Designing a minibinder for an Adhaeribacter DUF1653 domain-containing protein

This site mixes oily leucines and isoleucines with acidic side chains, spread over strands, helices and a terminal loop. A binder has to cover the nonpolar patches without stranding the polar groups beside them. The structures and outcomes described here come from a computational model and are plausible predictions that no measurement has verified.

The target is a DUF1653 domain-containing protein from Adhaeribacter, or possibly one domain of it: MTLYNFNKGSHQERTILIGQHGTFLADRPGNQYRVCLYHMGEFYAEAYYQVKNNRLELVRGFKNQEFLEPYLDKIILPDIC

The starting binder has 87 residues: SKAIEEIFEEIKEELSEAIKKIKKENDDDDDDDDDDDDDNDKIKKKLRKFLVPLLDKSVKKVIKKAGPSALHKVPSIIQFLVKILLN

Backbone model:
């Protein structure tokens, strides 16, 4: 399954594909969302859950590693030297 | 497992080399001797930029060598290594 075909799918189709092929990697907060990151083989997918009602609002795929940066917020960098 | 131990050592080596390089670059800028917290923040920003590709590479190593069930360990491995290598 390619990123292109994943992103062409409907919200429901993307949700099903995450359940079938996704492996959980990490989560993060995002404004009014809890965002869950999955590895999909050749790409990553994010599922955005509204914090207020836990409804899945948005599913998107990406390959660009720069979108991984927010998941580093949990890594504490101690003072150096 | 043996596969996770190998991945751990590979990540440790890459992170150690990156820290050495970043510290060397920061020492070359140390002529002014105006070392507020700015030097620490500069090093942390550079390290964070390195951690992005390291995370992606580590995910690929785990999938290949240990399989997807171990994938959730990658962030904690990096966090542990950052703590021990910067102390």
């Amino acid at each position: 399954m390619t990123l292109y075909n994943f992103n062409k799918g409907s919200h429901q189709e993307r949700t099903i594909l995450i359940g079938q092929h996704g492996t959980f990697l990490a989560d993060r907060p995002g404004n009014q969302y809890r965002v869950c990151l999955y590895h999909m083989g050749e790409f990553y997918a994010e599922a955005y859950y509204q914090v207020k009602n836990n409804r899945l609002e948005l599913v998107r795929g990406f390959k660009n590693q720069e979108f991984l940066e927010p998941y580093l917020d949990k890594i504490i960098l101690p003072d150096i030297c | 497992s043996k596969a996770i131990e190998e991945i751990f050592e590979e990540i440790k080596e890459e992170l150690s080399e990156a820290i050495k390089k970043i510290k060397k670059e920061n020492d070359d800028d140390d002529d002014d001797d105006d070392d507020d917290d700015d030097d620490n923040d500069k090093i942390k920003k550079k390290l964070r930029k390195f951690l992005v590709p390291l995370l992606d590479k580590s995910v690929k190593k785990v999938i290949k060598k240990a399989g997807p069930s171990a994938l959730h360990k990658v962030p904690s491995i990096i966090q542990f290594l950052v703590k021990i290598l910067l102390n």

The binder meets the target through its second and third helices. Every mutation is in the binder, and each variant is built on and compared with the baseline, the best design so far.

1. Do Asn26Val, Leu71Gly and Ile78Leu make this a weaker binder? Prediction: yes, much weaker. In the third helix, Leu71 rests on target Thr23, Leu25 and His39, whereas glycine only grazes Leu25. Position 26 has no steady contact, and 78 keeps touching target Ile75. Losing the leucine side chain is the likeliest cause, though it is not tested alone.

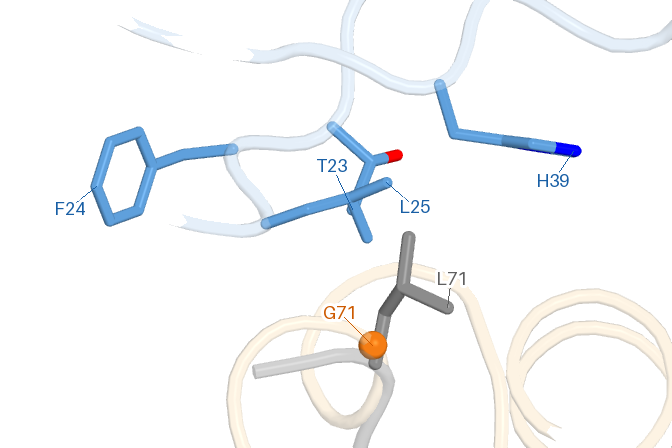
Leu71Gly near target Thr23, Leu25 and His39, with the old side chain gray, the new one orange and target residues blue. Each close-up shows one of several predicted models, with close polar atoms joined by dashes; the discussion ignores those that don't recur across predictions.

2. What happens to binding when the binder carries Arg48Gln, Pro53Ala and Asp56Glu? Prediction: it probably deteriorates sharply, with no reliable pose. All three sit in the second helix. In the baseline, Arg48 forms salt bridges with target Glu69 and Asp73, Asp56 hydrogen-bonds to target Tyr44, and Pro53 brushes target Gln65. Glutamine removes a charge and glutamate lengthens a side chain, and either could matter.

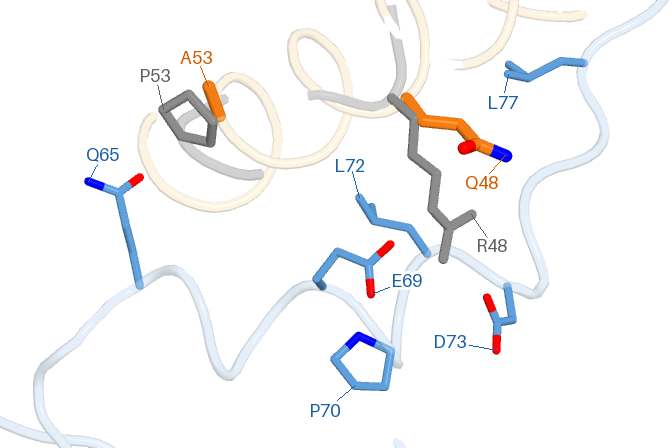
Arg48Gln and Pro53Ala, laid onto the baseline pose near target Gln65, Glu69 and Asp73.

3. What is the expected binding outcome of Pro75Leu with Ile78Leu? Prediction: probably improved binding. Binder position 75 trades contact with target Leu25 for Ile75, which position 78 touches before and after. Leucine generally suits a helix better than proline or isoleucine, so the pair may steady the third helix. Both mutations enter the baseline.

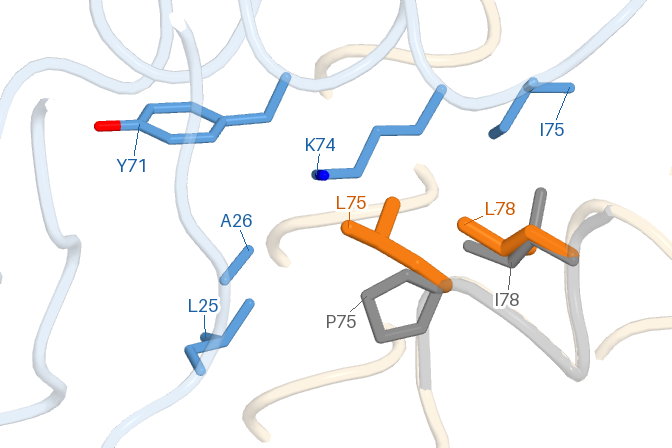
Pro75Leu and Ile78Leu near target Leu25, Tyr71 and Ile75.

4. Would you expect Asp56Lys to help the binder engage the target? Prediction: no, it should hinder engagement severely, leaving no dependable pose. Asp56 hydrogen-bonds to target Tyr44 and Gln65 and lies against Leu68. Lysine is longer, oppositely charged and unable to accept hydrogen bonds. This lone mutation suggests that the spot suits a short acceptor.

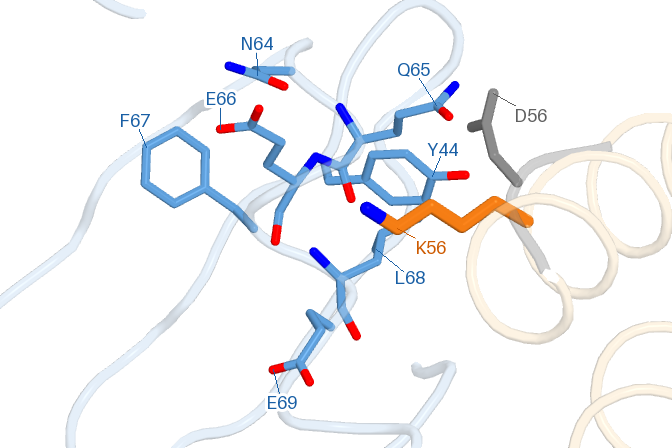
Asp56Lys, laid onto the baseline pose near target Tyr44, Gln65 and Leu68.

5. Give a verdict on Leu71Phe with Leu86Phe: tighter, looser or the same binding? Prediction: about the same. Phe71 exchanges target Thr23 and His39 for Leu25, Ala26, Leu37 and Tyr71. Phe86 keeps target Pro78 but loses Ile80. The rings appear to redistribute the packing without improving it, and the baseline stands.

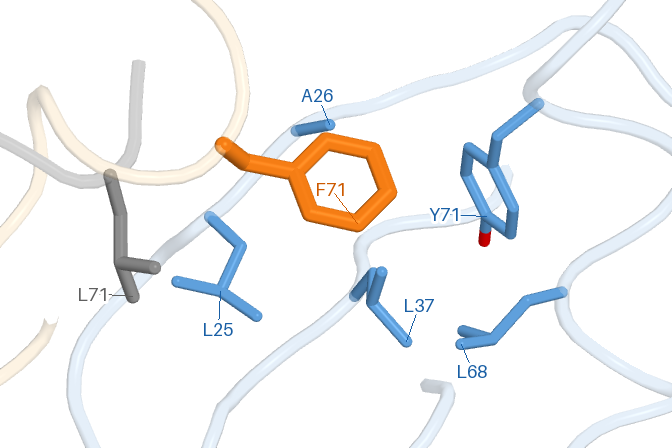
Leu71Phe near target Leu25, Ala26, Leu37 and Tyr71, with the old binder laid onto the new pose.

6. Might Leu55Ile and Leu86Tyr weaken the binder? Prediction: yes, it is weaker. Ile55 keeps target Leu68 and adds Leu72, while Tyr86 still covers target Pro78 and Ile80. Elsewhere, binder Arg48 loses its hydrogen bond to the backbone of target Glu69. Isoleucine's branching or tyrosine's bulk may disturb the fit, but the contacts do not settle the cause.

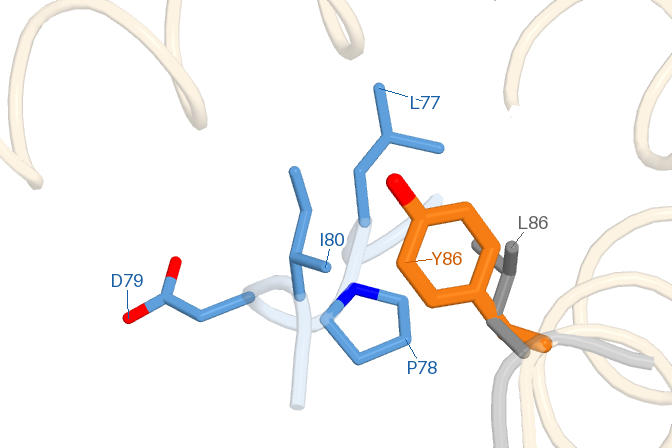
Leu86Tyr near target Pro78 and Ile80.

7. How does binding respond to Asp56Phe, Val59Thr and Ile63Leu? Prediction: it probably deteriorates greatly, and no convincing pose emerges. Phenylalanine cannot make Asp56's hydrogen bonds. Threonine puts a hydroxyl where Val59 meets target Leu25, His39 and Tyr44, and position 63 also borders His39. The result echoes variant 4, although the blame cannot be divided.

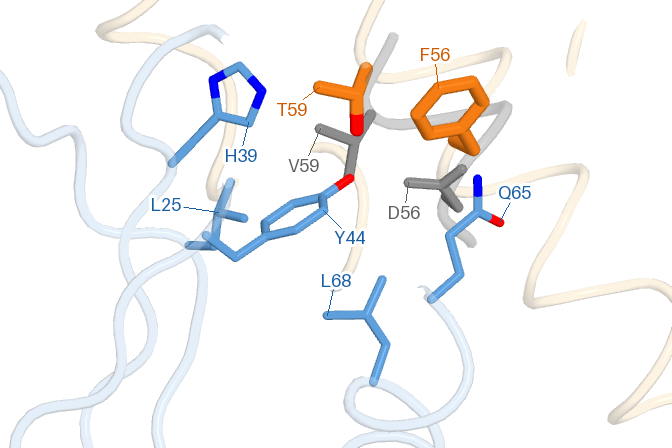
Asp56Phe and Val59Thr near target Leu25, His39, Tyr44 and Gln65.

8. What outcome is expected from Pro53Lys? Prediction: probably improved binding. Proline scarcely reaches target Gln65, whereas lysine lies against it. Binder Leu47 also gains target Leu77, though Leu75 and Leu78 lose target Ile75. Removing a mid-helix proline restores a backbone hydrogen-bond donor, which may matter as much as the new contact. Lys53 joins the baseline.

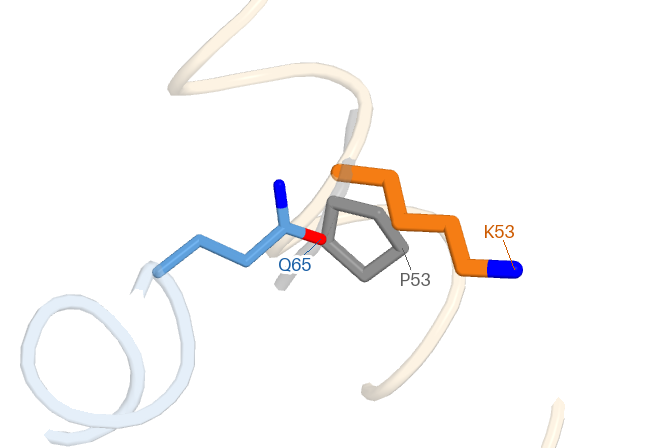
Pro53Lys beside target Gln65.

9. Should Asn40Gln, Lys53His and Pro68Leu help engagement? Prediction: no, they should hinder it greatly. Gln40 preserves asparagine's contacts with target Asp79 and Ile80. His53, however, only skims target Gln65, and Leu68 loosens the contact that proline makes with target Thr23. Binder Arg48 also loses its backbone hydrogen bond to target Glu69. Several small losses may add up.

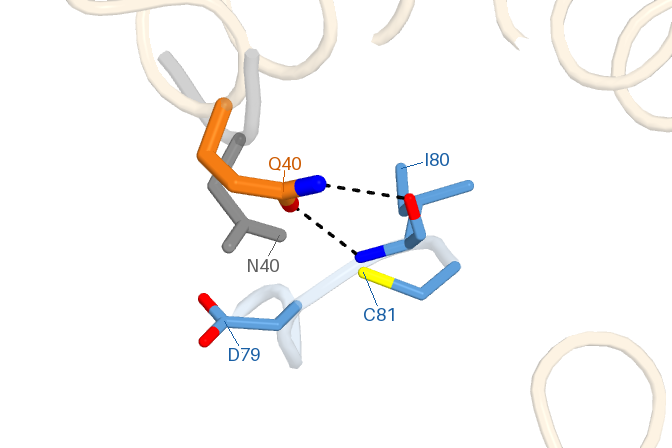
Asn40Gln near target Asp79, Ile80 and Cys81.

10. Do Val52Leu and Gln79Met give tighter, looser or the same binding? Prediction: much looser, without a trustworthy pose. Val52 nestles among target Gln65, Glu69 and Leu72, where a longer leucine may not fit. Methionine removes the polar amide of Gln79, which lies against target Ile75. Either mutation could be responsible.

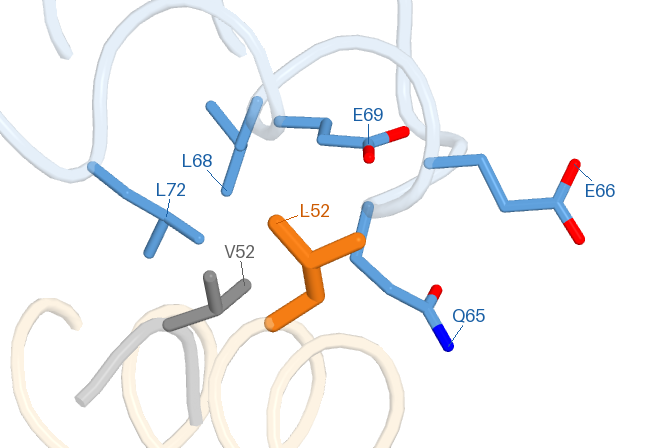
Val52Leu among target Gln65, Glu69 and Leu72.

11. Is the binder weaker with Asp36Leu, Asp39Ile and Ile63Leu? Prediction: not weaker; stronger, in fact. Neither aspartate has a steady target contact, but Ile39 settles against the target's terminal Cys81 and Leu36 brushes it. Leu63 keeps target His39. Replacing two acids plausibly extends the nonpolar surface and eases repulsion from the target's acidic tail. All three mutations are carried forward.

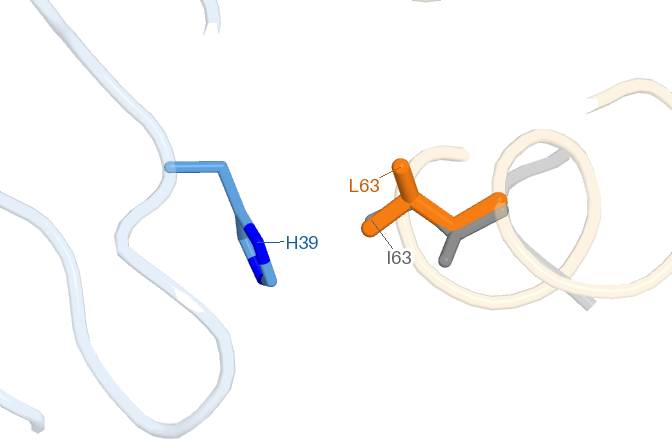
Ile63Leu beside target His39.

12. What happens to binding with Arg48Asn and Lys53Thr? Prediction: it probably deteriorates sharply. Asn48 still touches target Leu72 but forfeits the salt bridges to Glu69 and Asp73 and the backbone hydrogen bond. Thr53 gains a hydrogen bond to target Gln65, while binder Asn40 loses its bonds to the tail. As in variant 2, the missing positive charge is a likely contributor.

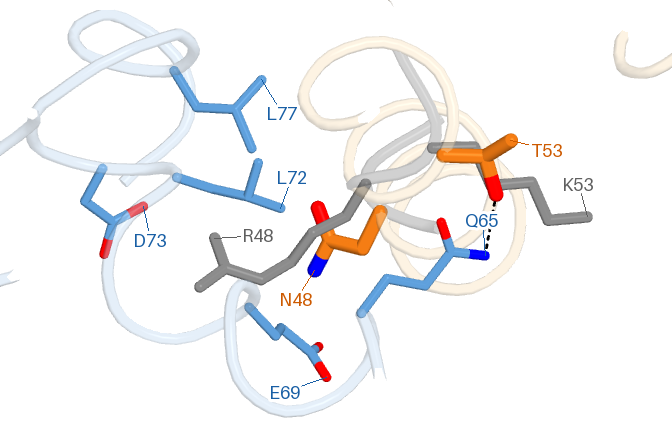
Arg48Asn and Lys53Thr near target Gln65, Glu69, Leu72 and Asp73.

13. What is the expected outcome of Asp27Arg with Gln79Ala? Prediction: probably much diminished binding. Position 27, in the first helix, makes no steady target contact in either form. Gln79 hydrogen-bonds to the backbone of target Lys74 and leans on Ile75, whereas alanine meets Ile76 instead. Binder Asn40 and Ile43 lose target Ile80, suggesting that the tail has moved.

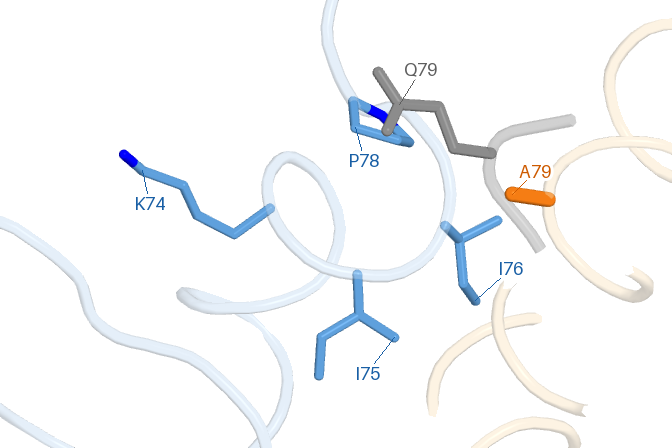
Gln79Ala near target Lys74, Ile75 and Ile76.

14. Would you expect Ile11Leu and Asp27Arg to help engagement? Prediction: no, engagement seems unaffected. Neither first-helix position has a steady target contact before or after, and the baseline stays. Asp27Arg is tolerated here, which points toward Gln79Ala as the trouble in variant 13.

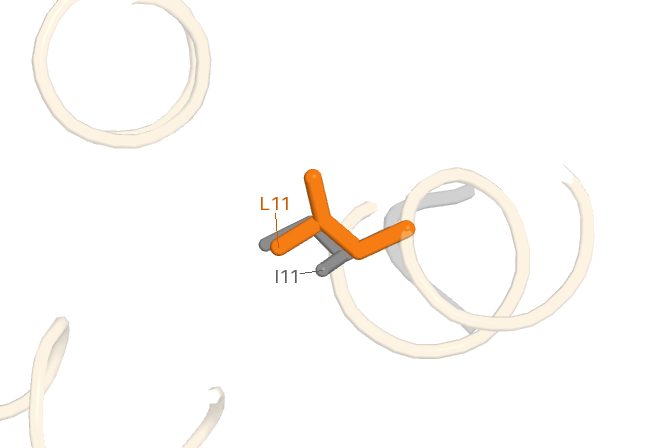
Ile11Leu, with no target residue close enough to draw.

15. What is the verdict on Asn26Val, Leu36Asp and Gln79Ala? Prediction: much looser binding, in a shifted pose. Position 26 stays off the interface, and Asp36 gives up leucine's light touch on target Cys81. Ala79 again swaps target Lys74 and Ile75 for Ile76, and binder Asn40 loses its hydrogen bonds to the tail. The resemblance to variant 13 implicates their shared mutation.

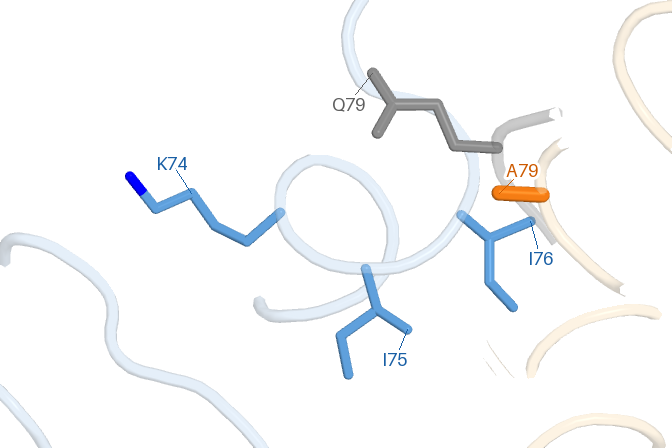
Gln79Ala near target Lys74, Ile75 and Ile76.

16. Do Ser76Asp and Gln79Ala make a weaker binder? Prediction: not weaker, just about equivalent. Binder position 76 has no steady contact as either residue. Ala79 loses the hydrogen bond to target Lys74 but stays faintly in touch with Ile75, and Asn40 keeps its hold on the tail. Asp76 may compensate somehow, though the contacts do not show how. The baseline is retained.

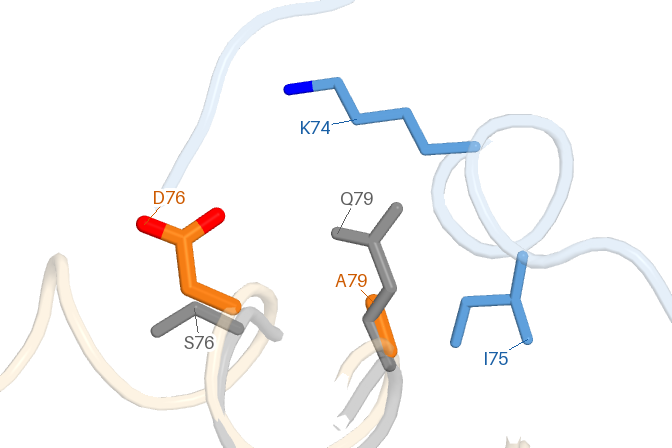
Gln79Ala and Ser76Asp near target Lys74 and Ile75.

17. What happens to binding when the binder carries Arg48Lys and Gln79Glu? Prediction: it probably stays level. Lys48 keeps the salt bridge to target Asp73 and lies against Glu69, though arginine's bonds to Glu69 are gone. Glu79 loses the hydrogen bond to target Lys74 but still covers Ile75. Keeping the charge at 48 and the bulk at 79 appears sufficient here. Neither mutation is adopted.

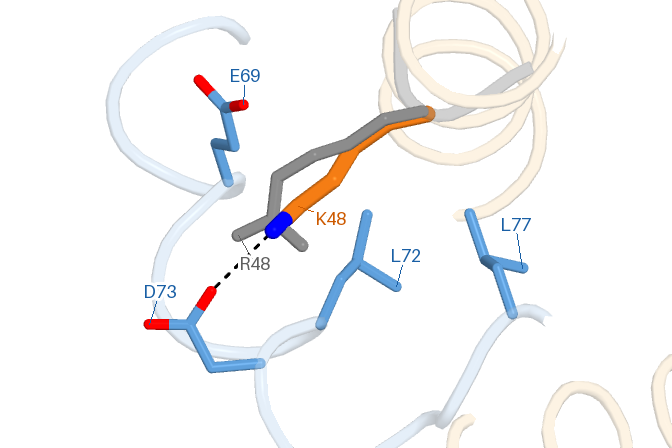
Arg48Lys near target Glu69, Leu72 and Asp73.

18. What is the expected binding outcome of Gln79Ala alone? Prediction: probably much diminished binding. Alanine again leaves target Lys74 and Ile75 for Ile76, and binder Asn40 loses its bonds to target Ile80 and Cys81. This mutation is therefore enough to cause the predicted loss. Given variants 16 and 17, the cause seems to be the rearranged tail more than the missing hydrogen bond to Lys74.

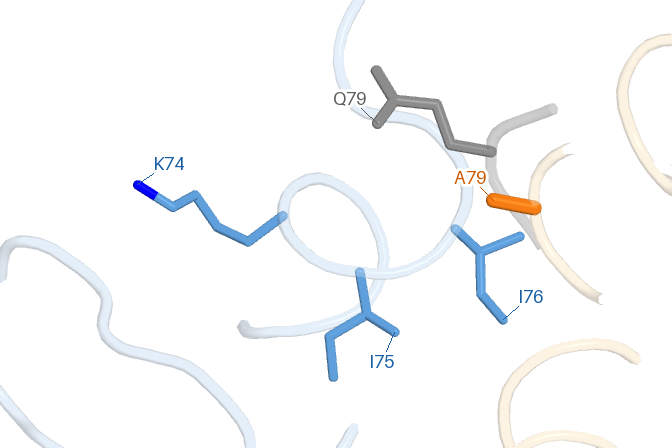
Gln79Ala near target Lys74, Ile75 and Ile76.

The best design is variant 11, which carries Asp36Leu, Asp39Ile, Pro53Lys, Ile63Leu, Pro75Leu and Ile78Leu. It is predicted to bind far better than the start, with a confidently modelled interface.

Its sequence is: SKAIEEIFEEIKEELSEAIKKIKKENDDDDDDDDDLDDINDKIKKKLRKFLVKLLDKSVKKVLKKAGPSALHKVLSILQFLVKILLN

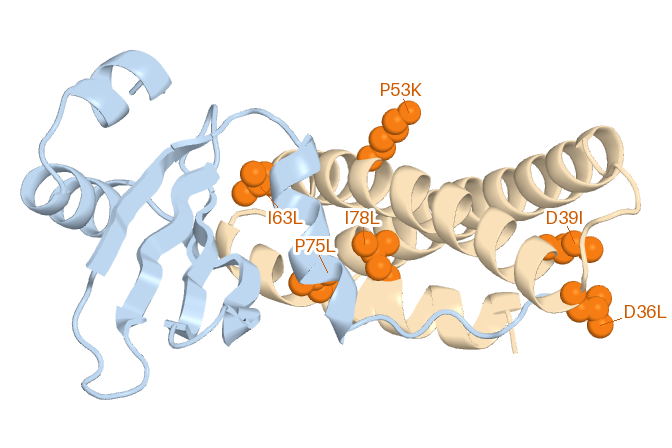
The final complex, with the target pale blue, the binder pale orange and side chains that differ from the start as orange spheres.

Against the target's helices, the predictions favor a positive residue at binder position 48, facing Glu69 and Asp73, and a short aspartate at 56, bonding to Tyr44 and Gln65. Between them, binder Leu51, Val52 and Leu55 cover target Leu68 and Leu72. Lysine is preferred to proline at 53. Against the strands, they favor nonpolar side chains at binder positions 59, 63 and 71, covering target Leu25 and His39, with the leucine pair at 75 and 78 farther along the third helix.

Along the tail, the predictions favor a side chain at binder position 79 long enough to cover target Ile75, with Asn40 bonding to the backbone and Lys44 pairing with target Asp79. Nonpolar binder residues at 39, 43, 47, 82 and 86 cover target Leu77, Pro78, Ile80 and Cys81.

The clearest things to avoid are lysine at binder position 56 and alanine at 79, which is tolerated only alongside Asp76. On the weaker evidence of combined mutations, the predictions also disfavor other replacements at 56, a neutral residue at 48, glycine at 71 and extra bulk at 52.